# Side-chain swaps in a nanobody against UPF0102 protein F6J87_02595

The target is the UPF0102 protein F6J87_02595 from Spirulina.

Target sequence: MNTKKTQDYWVGQAGEQAVSQWLQARGWQIRHHRWRCRGGELDLIATQGQQLVFVEVKTRRAFNWDERGLLSITPTKQQRLWRAAETFLAHFPQYQNWPCRFDLALVSYRGTVASNPTPEQAAAQFVVKDYIEGILS

Starting nanobody, numbered sequentially along the chain: QVQLVESGGGLVQAGGSLRLSCAASGSTSSILNTGWYRQAPGKERELVAAISSISGSTYYADSVKGRFTISRDNAKNTVYLQMNSLKPEDTAVYYCAARGGGLLRNYWGQGTQVTVSS

The predicted pose of the binder on its target:
């Protein structure tokens, strides 16, 4: 198994866990992690009141931080996010008229990420540096 | 653009039935899901039932489960709400809503009155 690919997997998962915890602390309910359909995938799906959010998570090492580059989402990625969200709404009619938006969470981390990290280990190493609401408005 | 027209409302005795229709026209192929809402005087509008245009999956509010059935006829671009075992608390204006292309775009009908007498 490629050590770099295994590390990237755990980094991505830990970043999403950090965002999940960050959102829950602010009153959001996490409905889905890594929801997939034929047209794409959504990293996190959360609700608060009658607000539905689809959260894209970008996780990078703290010393390689390039916030301007992280804020951009390619037109192809934007299209895939839109299609995935439409497919999600079609499968979950309970959200029929709920306001929806896309948010971006930027997560930085330090140190070496252990294989199968505990939630406590992930929370200690990963920081939600920015959270941007409405990136595909 | 999508236009929605409700019909089928009226006065009915408790225990009776009504069937509401929501006929869609315009860019109907872009509709992702359709829902029925109701609003009684002095109360907030609530989702009663919804149906996916793609999968046919349905949702019902707890207050109507087992009594109401939502369905669609794709050939007629019409969504129905069959309301059985009606109660006075079902009295409301019923609205049809459809989520079309683009996540921010909902279309609403004008509403149809349902009155259930005791």
């Amino acid at each position: 198994m490629n050590t770099k690919k295994t590390q990237d997997y755990w980094v991505g998962q830990a970043g999403e866990q950090a965002v999940s915890q960050w959102l829950q602390a602010r009153g959001w309910q996490i409905r889905h992690h890594r929801w997939r359909c034929r047209g794409g995938e959504l990293d996190l799906i959360a609700t608060q009141g009658q607000q539905l959010v689809f959260v894209e998570v970008k996780t990078r090492r703290a010393f390689n931080w390039d916030e301007r580059g992280l804020l951009s989402i390619t037109p192809t990625k934007q299209q895939r996010l839109w299609r995935a969200a439409e497919t999600f709404l079609a499968h979950f009619p309970q959200y029929q008229n709920w306001p929806c938006r896309f948010d971006l969470a930027l997560v930085s981390y330090r140190g070496t990420v252990a294989s199968n990290p505990t939630p406590e280990q992930a929370a200690a190493q990963f920081v939600v540096k920015d959270y941007i609401e409405g990136i595909l408005s | 653009q999508v236009q929605l027209v409700e019909s089928g409302g009226g006065l009915v005795q408790a225990g009776g039935s009504l069937r509401l229709s929501c006929a869609a026209s315009g860019s109907t192929s872009s509709i992702l899901n359709t829902g029925w809402y109701r609003q009684a005087p002095g109360k907030e509008r609530e989702l009663v039932a919804a149906i996916s245009s793609i999968s046919g999956s349905t949702y019902y509010a707890d207050s109507v489960k087992g009594r109401f059935t939502i369905s669609r006829d794709n050939a007629k671009n019409t969504v129905y709400l069959q309301m059985n075992s009606l109660k006075p608390e079902d009295t409301a204006v019923y609205y049809c809503a459809a989520r079309g292309g683009g996540l921010l775009r909902n279309y609403w009908g004008q509403g149809t009155q349902v009155t259930v007498s005791s």

All structures and binding outcomes here are computed predictions, not measurements.

## The binder around the target's Ala90 and Gln96

The first variant makes three swaps in the starting nanobody: Thr34 to Tyr, Ser52 to Leu and Arg99 to Asn. Thr34, in CDR1, grazes the target's Gln96, while Ser52, in CDR2, hydrogen-bonds to the backbone of the target's Ala90. Arg99, in CDR3, rests against the target's Leu89 and hydrogen-bonds to the backbone of its Gln96 and Trp98.

Together the swaps are predicted to be very harmful, and no reliable binding arrangement emerges. Leucine cannot replace the serine hydroxyl, and asparagine lacks arginine's reach, but the blame cannot be assigned to one swap.

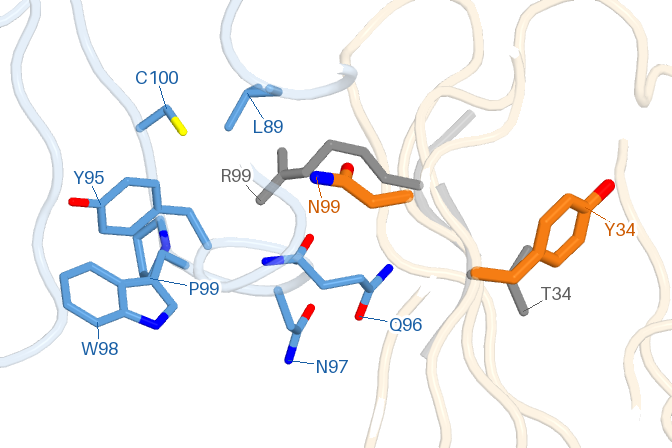
Arg99 to Asn and Thr34 to Tyr, overlaid on the parent's pose near target Leu89 and Gln96 to Trp98, with old side chains gray, new ones orange and target residues blue. The close-ups each come from a single predicted structure, whose polar contacts are dashed; some don't hold up in repeat predictions, and the text doesn't count them.

The starting design remains the parent, meaning the best design so far, and the next variant changes only Ser52 to Lys. This replaces the hydroxyl that bonds to the target's Ala90.

The prediction is that this is very harmful, leaving no dependable pose. A serine that reaches the target's backbone probably sits in a tight space, where lysine or leucine would be too large.

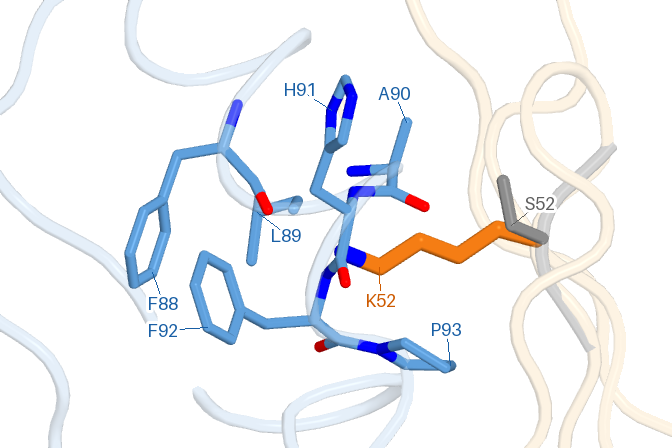
Ser52 to Lys, overlaid on the parent's pose beside target Ala90, His91 and Pro93.

At the base of CDR3, the binder's Ala97 only brushes the target's Gln96. This variant takes Ala97 to His.

It is predicted to be severely harmful, with no trustworthy complex. A faint contact need not mean spare room: the imidazole ring may crowd the target or the nanobody's own neighboring residues.

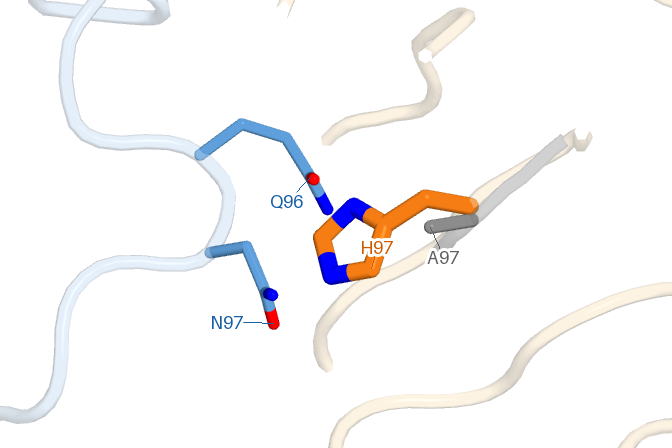
Ala97 to His, overlaid on the parent's pose near target Gln96 and Asn97.

## CDR3 and the framework beside the target's loop

Three CDR3 swaps now come together: Ala98 to Gly, Arg99 to Leu and Leu104 to Gly. Ala98 lightly touches the target's Gln96, Arg99 bonds to the target's loop backbone, and Leu104 has no consistent partner.

The combination is predicted to be strongly harmful, and its placement is uncertain. Leucine's side chain cannot donate hydrogen bonds, and the new glycines could loosen CDR3. Either might contribute.

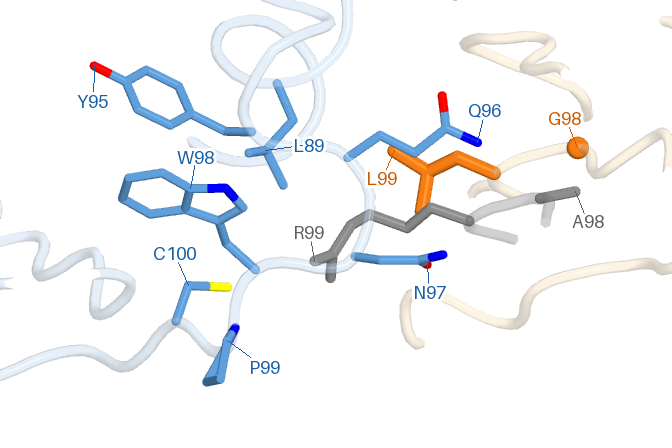
Arg99 to Leu and Ala98 to Gly, with target Leu89 and Tyr95 to Cys100.

Another variant combines Tyr59 to Asn, Arg99 to Tyr and Leu103 to Trp. Tyr59, in CDR2, lies against the target's Pro93 and Gln94, and Arg99 holds the same loop by its backbone. Leu103, in CDR3, nestles among the target's Trp82, Ala85, Glu86, Leu89 and Phe102.

These swaps are also predicted to be very harmful, yielding no credible pose. Every variant that replaces Arg99 has fared badly, which suggests that its long, hydrogen-bond-donating side chain matters. Each carried other swaps, however, so this remains an inference.

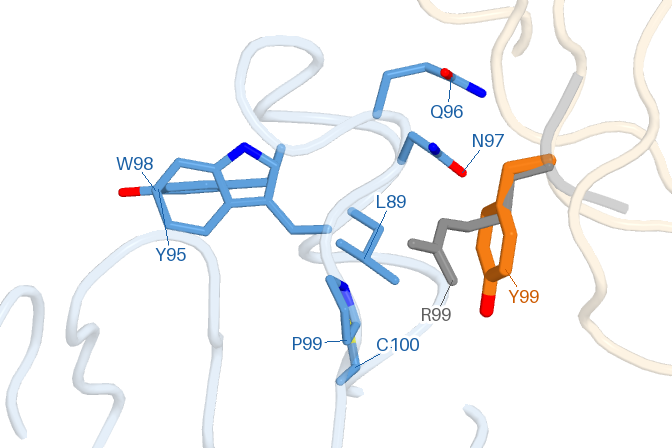
Arg99 to Tyr, overlaid on the parent's pose near target Leu89 and Gln96 to Trp98.

Next comes Asn106 to Ser, late in CDR3. The asparagine both hydrogen-bonds to and leans against the target's Asn97.

This swap is predicted to be harmless, though no improvement, so the parent stays. Serine keeps the hydrogen bond with less surface contact, and the binder's Arg99 now also touches the target's Asn97. A small polar group seems sufficient here.

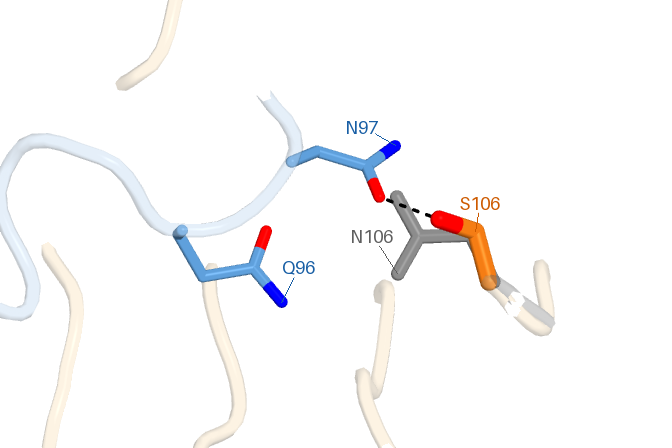
Asn106 to Ser, with target Gln96 and Asn97.

The swap of Ala98 to Asp is tested alone, replacing a methyl group that just reaches the target's Gln96.

Aspartate is predicted to be highly harmful, and the complex has no convincing pose. The old contact is too slight to explain this. Alanine may support the shape of CDR3, which a partly buried charge, or the earlier glycine, could disturb.

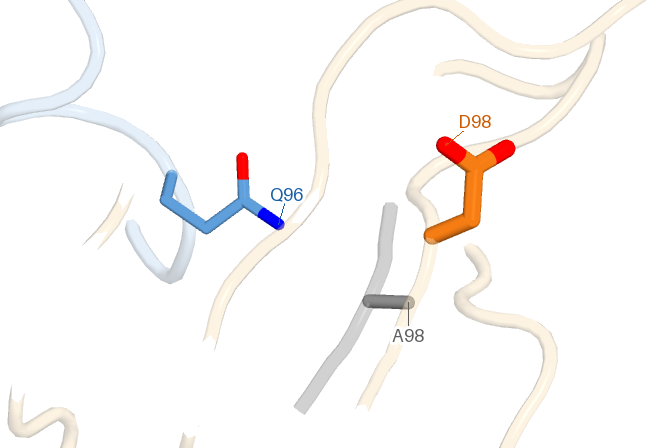
Ala98 to Asp, with target Gln96.

## CDR2 and CDR3 along the target's helix

The following variant joins Ser57 to Asn, Gly101 to Ser and Asn106 to Ser. Ser57, in CDR2, touches the target's Pro93. In CDR3, Gly101 has no lasting contact, and Asn106 bonds to the target's Asn97.

The set is predicted to be helpful and becomes the parent. Asn57 stays against the target's Pro93 and adds a hydrogen bond to the backbone of its His91. Ser101 grazes the target's Glu86, and Ser106 keeps the bond to its Asn97, which Arg99 again touches. CDR3 also shifts its contacts: Leu104 meets the target's Trp82 and Glu86, while Leu103 leaves its Glu86 and Phe102. Ser106 made no difference alone, so the gain probably involves Asn57, Ser101 or both.

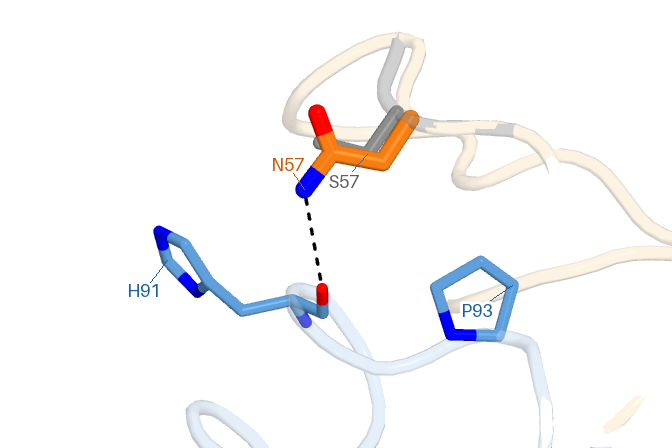
Ser57 to Asn, with target His91 and Pro93.

In CDR2 of this parent, Ile54 sits against the target's Ala90. The variant changes Ile54 to Met.

The predicted effect is harmless but neutral, and isoleucine is kept. Methionine makes the same contact, suggesting that either aliphatic side chain can cover alanine's methyl group.

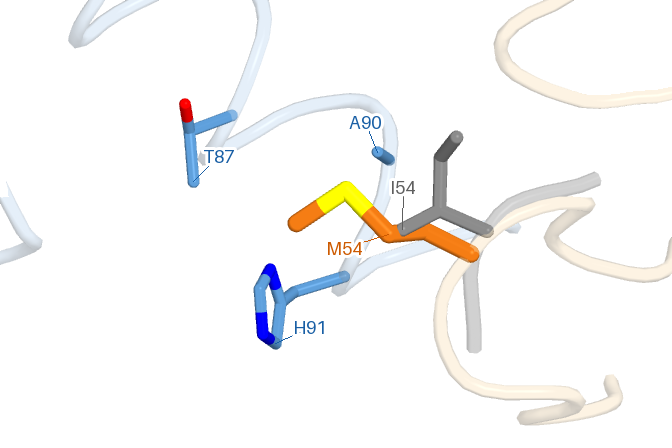
Ile54 to Met, with target Thr87, Ala90 and His91.

One position along, the binder's Ser55 makes only glancing contact with the target's Ala90. The swap is Ser55 to Asp.

This is predicted to be helpful, and Asp55 is carried forward. It hydrogen-bonds to and rests against the target's His91, while the binder's Leu32 gains contact with the target's Ala90. A carboxylate is a good acceptor for a histidine NH and would also attract a protonated ring, which plausibly explains the gain.

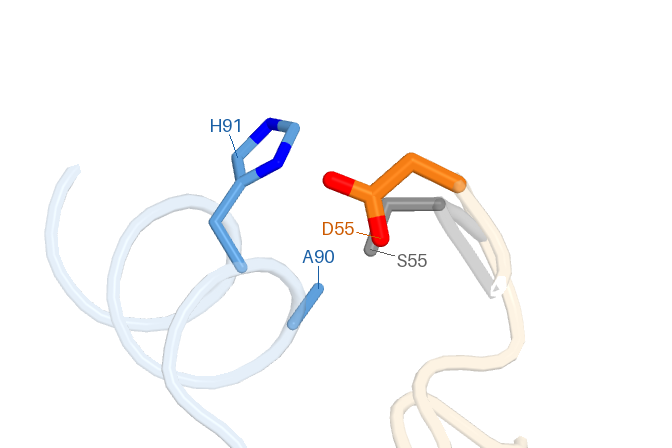
Ser55 to Asp, with target Ala90 and His91.

Ser52 to Gly, Asp55 to Tyr and Gly102 to Asp are then tried together. In the parent, Ser52 bonds to the backbone of the target's Ala90, Asp55 to its His91, and the backbone of Gly102, in CDR3, to its Glu86.

This variant is predicted to be harmful and is set aside. None of those hydrogen bonds survives. Gly52 only skims the target's Ala90 and Pro93, Tyr55 simply lies against its His91, and Asp102 grazes its Trp82 and Glu86. Leu104 loses its hold on the target's helix, although Arg99 and Leu103 gain contacts there. The lost bonds and repulsion between Asp102 and the target's Glu86 are possible causes that cannot be separated.

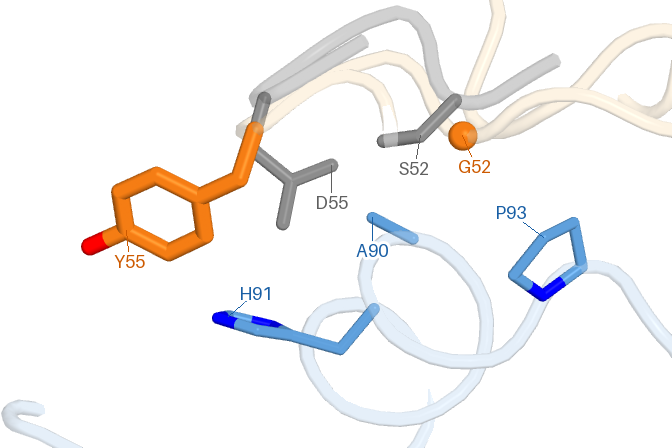
Asp55 to Tyr and Ser52 to Gly, with target Ala90, His91 and Pro93.

The binder's Ser101, which in the current parent rests against the target's Glu86, is next: Ser101 to Leu.

Leucine is predicted to be harmful, so serine stays. The contact with the target's Glu86 persists and framework Leu47 reaches its Gln96, but Asp55 no longer lies as closely against its His91. A bulky hydrophobe may suit the carboxylate poorly and nudge the whole binder.

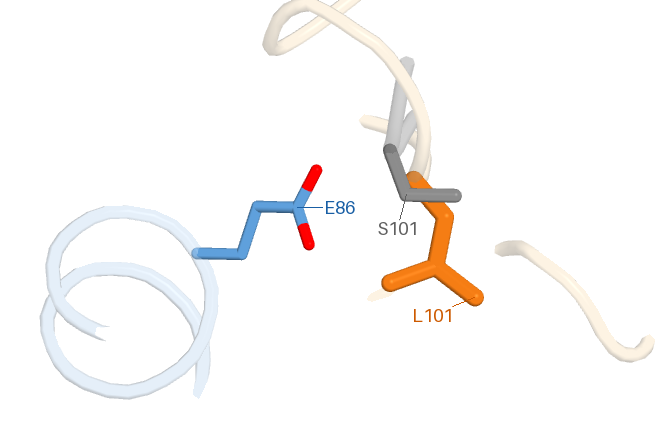
Ser101 to Leu, with target Glu86.

## The turn of CDR2 and the flank of CDR3

Gly56, in the CDR2 turn, has no regular contact with the target. This variant changes Gly56 to Ser.

The swap is predicted to be helpful and gives a new parent. Ser56 has no steady partner either. Elsewhere, the binder's Leu47 gains contact with the target's Gln96, and Tyr59 loses contact with its Pro93. These contacts do not explain the gain, though serine might steady the turn bearing Asp55 and Asn57.

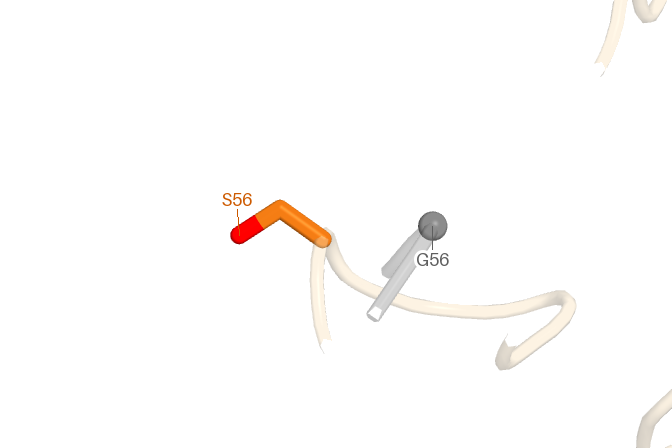
Gly56 to Ser, with no target residue near enough to draw.

A variant within CDR2 combines Ser53 to Val, Ile54 to Phe and Tyr59 to Gln. Ser53 brushes the target's Ala90, Ile54 covers its Ala90 and His91, and Tyr59 lies against its Gln94.

The trio is predicted to be very harmful, with no reliable pose, and is dropped. Added bulk at positions 53 and 54 may crowd the target's helix, or the Tyr59 ring may be needed.

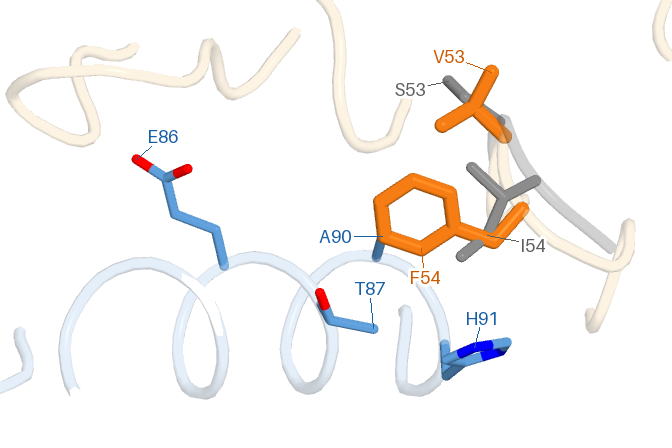
Ile54 to Phe and Ser53 to Val, overlaid on the parent's pose near target Glu86, Thr87, Ala90 and His91.

Back in CDR3, Leu104 lies across the target's Trp82, Glu86 and Leu89. The swap is Leu104 to Pro.

It is predicted to be harmless, with no gain, and leucine is retained. Proline makes no steady target contact, so the leucine's contacts appear dispensable, unless a stiffer loop offsets their loss.

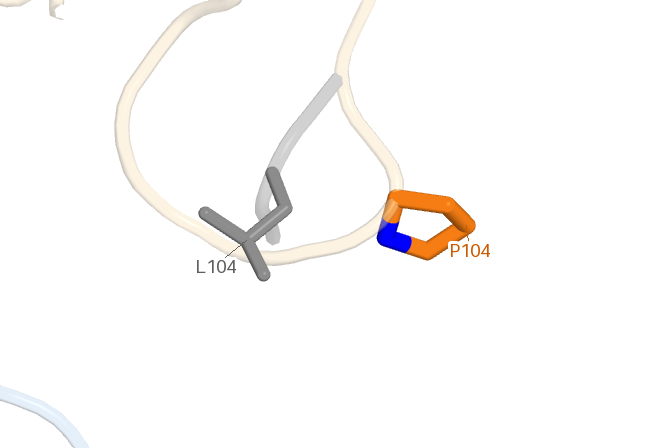
Leu104 to Pro, with the parent overlaid on the variant's pose and no target residue near enough to draw.

## What this target wants from a binder

The best design carries Ser55 to Asp, Gly56 to Ser, Ser57 to Asn, Gly101 to Ser and Asn106 to Ser. It is predicted to bind far better than the start, with a confidently modelled interface.

Final sequence: QVQLVESGGGLVQAGGSLRLSCAASGSTSSILNTGWYRQAPGKERELVAAISSIDSNTYYADSVKGRFTISRDNAKNTVYLQMNSLKPEDTAVYYCAARGSGLLRSYWGQGTQVTVSS

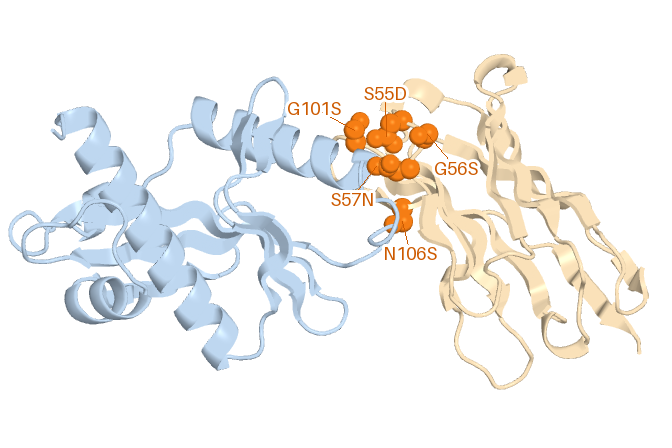
The final complex, with the target pale blue, the binder pale orange and side chains that differ from the start as orange spheres.

The predictions favor a binder that hydrogen-bonds along the end of the target's helix and the following loop, often to the backbone. In CDR2, they favor small, polar Ser52 at the target's Ala90, aliphatic Ile or Met at position 54, and Asp55 and Asn57 at the target's His91, with Ser56 between them.

The target's Gln96 is a hub, bonded by the binder's Asn33, Tyr37, Arg99 and the backbone of Ala97, and flanked by Leu47 and Ala50. Arg99 also reaches the backbone of the target's Trp98, while Ser or Asn at binder position 106 serves its Asn97. Near the target's Glu86, small residues such as the binder's Ser101 and Gly102 are favored, whereas position 104 accepts Leu or Pro.

The predictions argue against a long side chain at binder position 52, a histidine ring at 97, an acid at 98 and a bulky hydrophobe at 101. Less directly, since those swaps came in groups, they also discourage replacing Arg99 or Tyr59.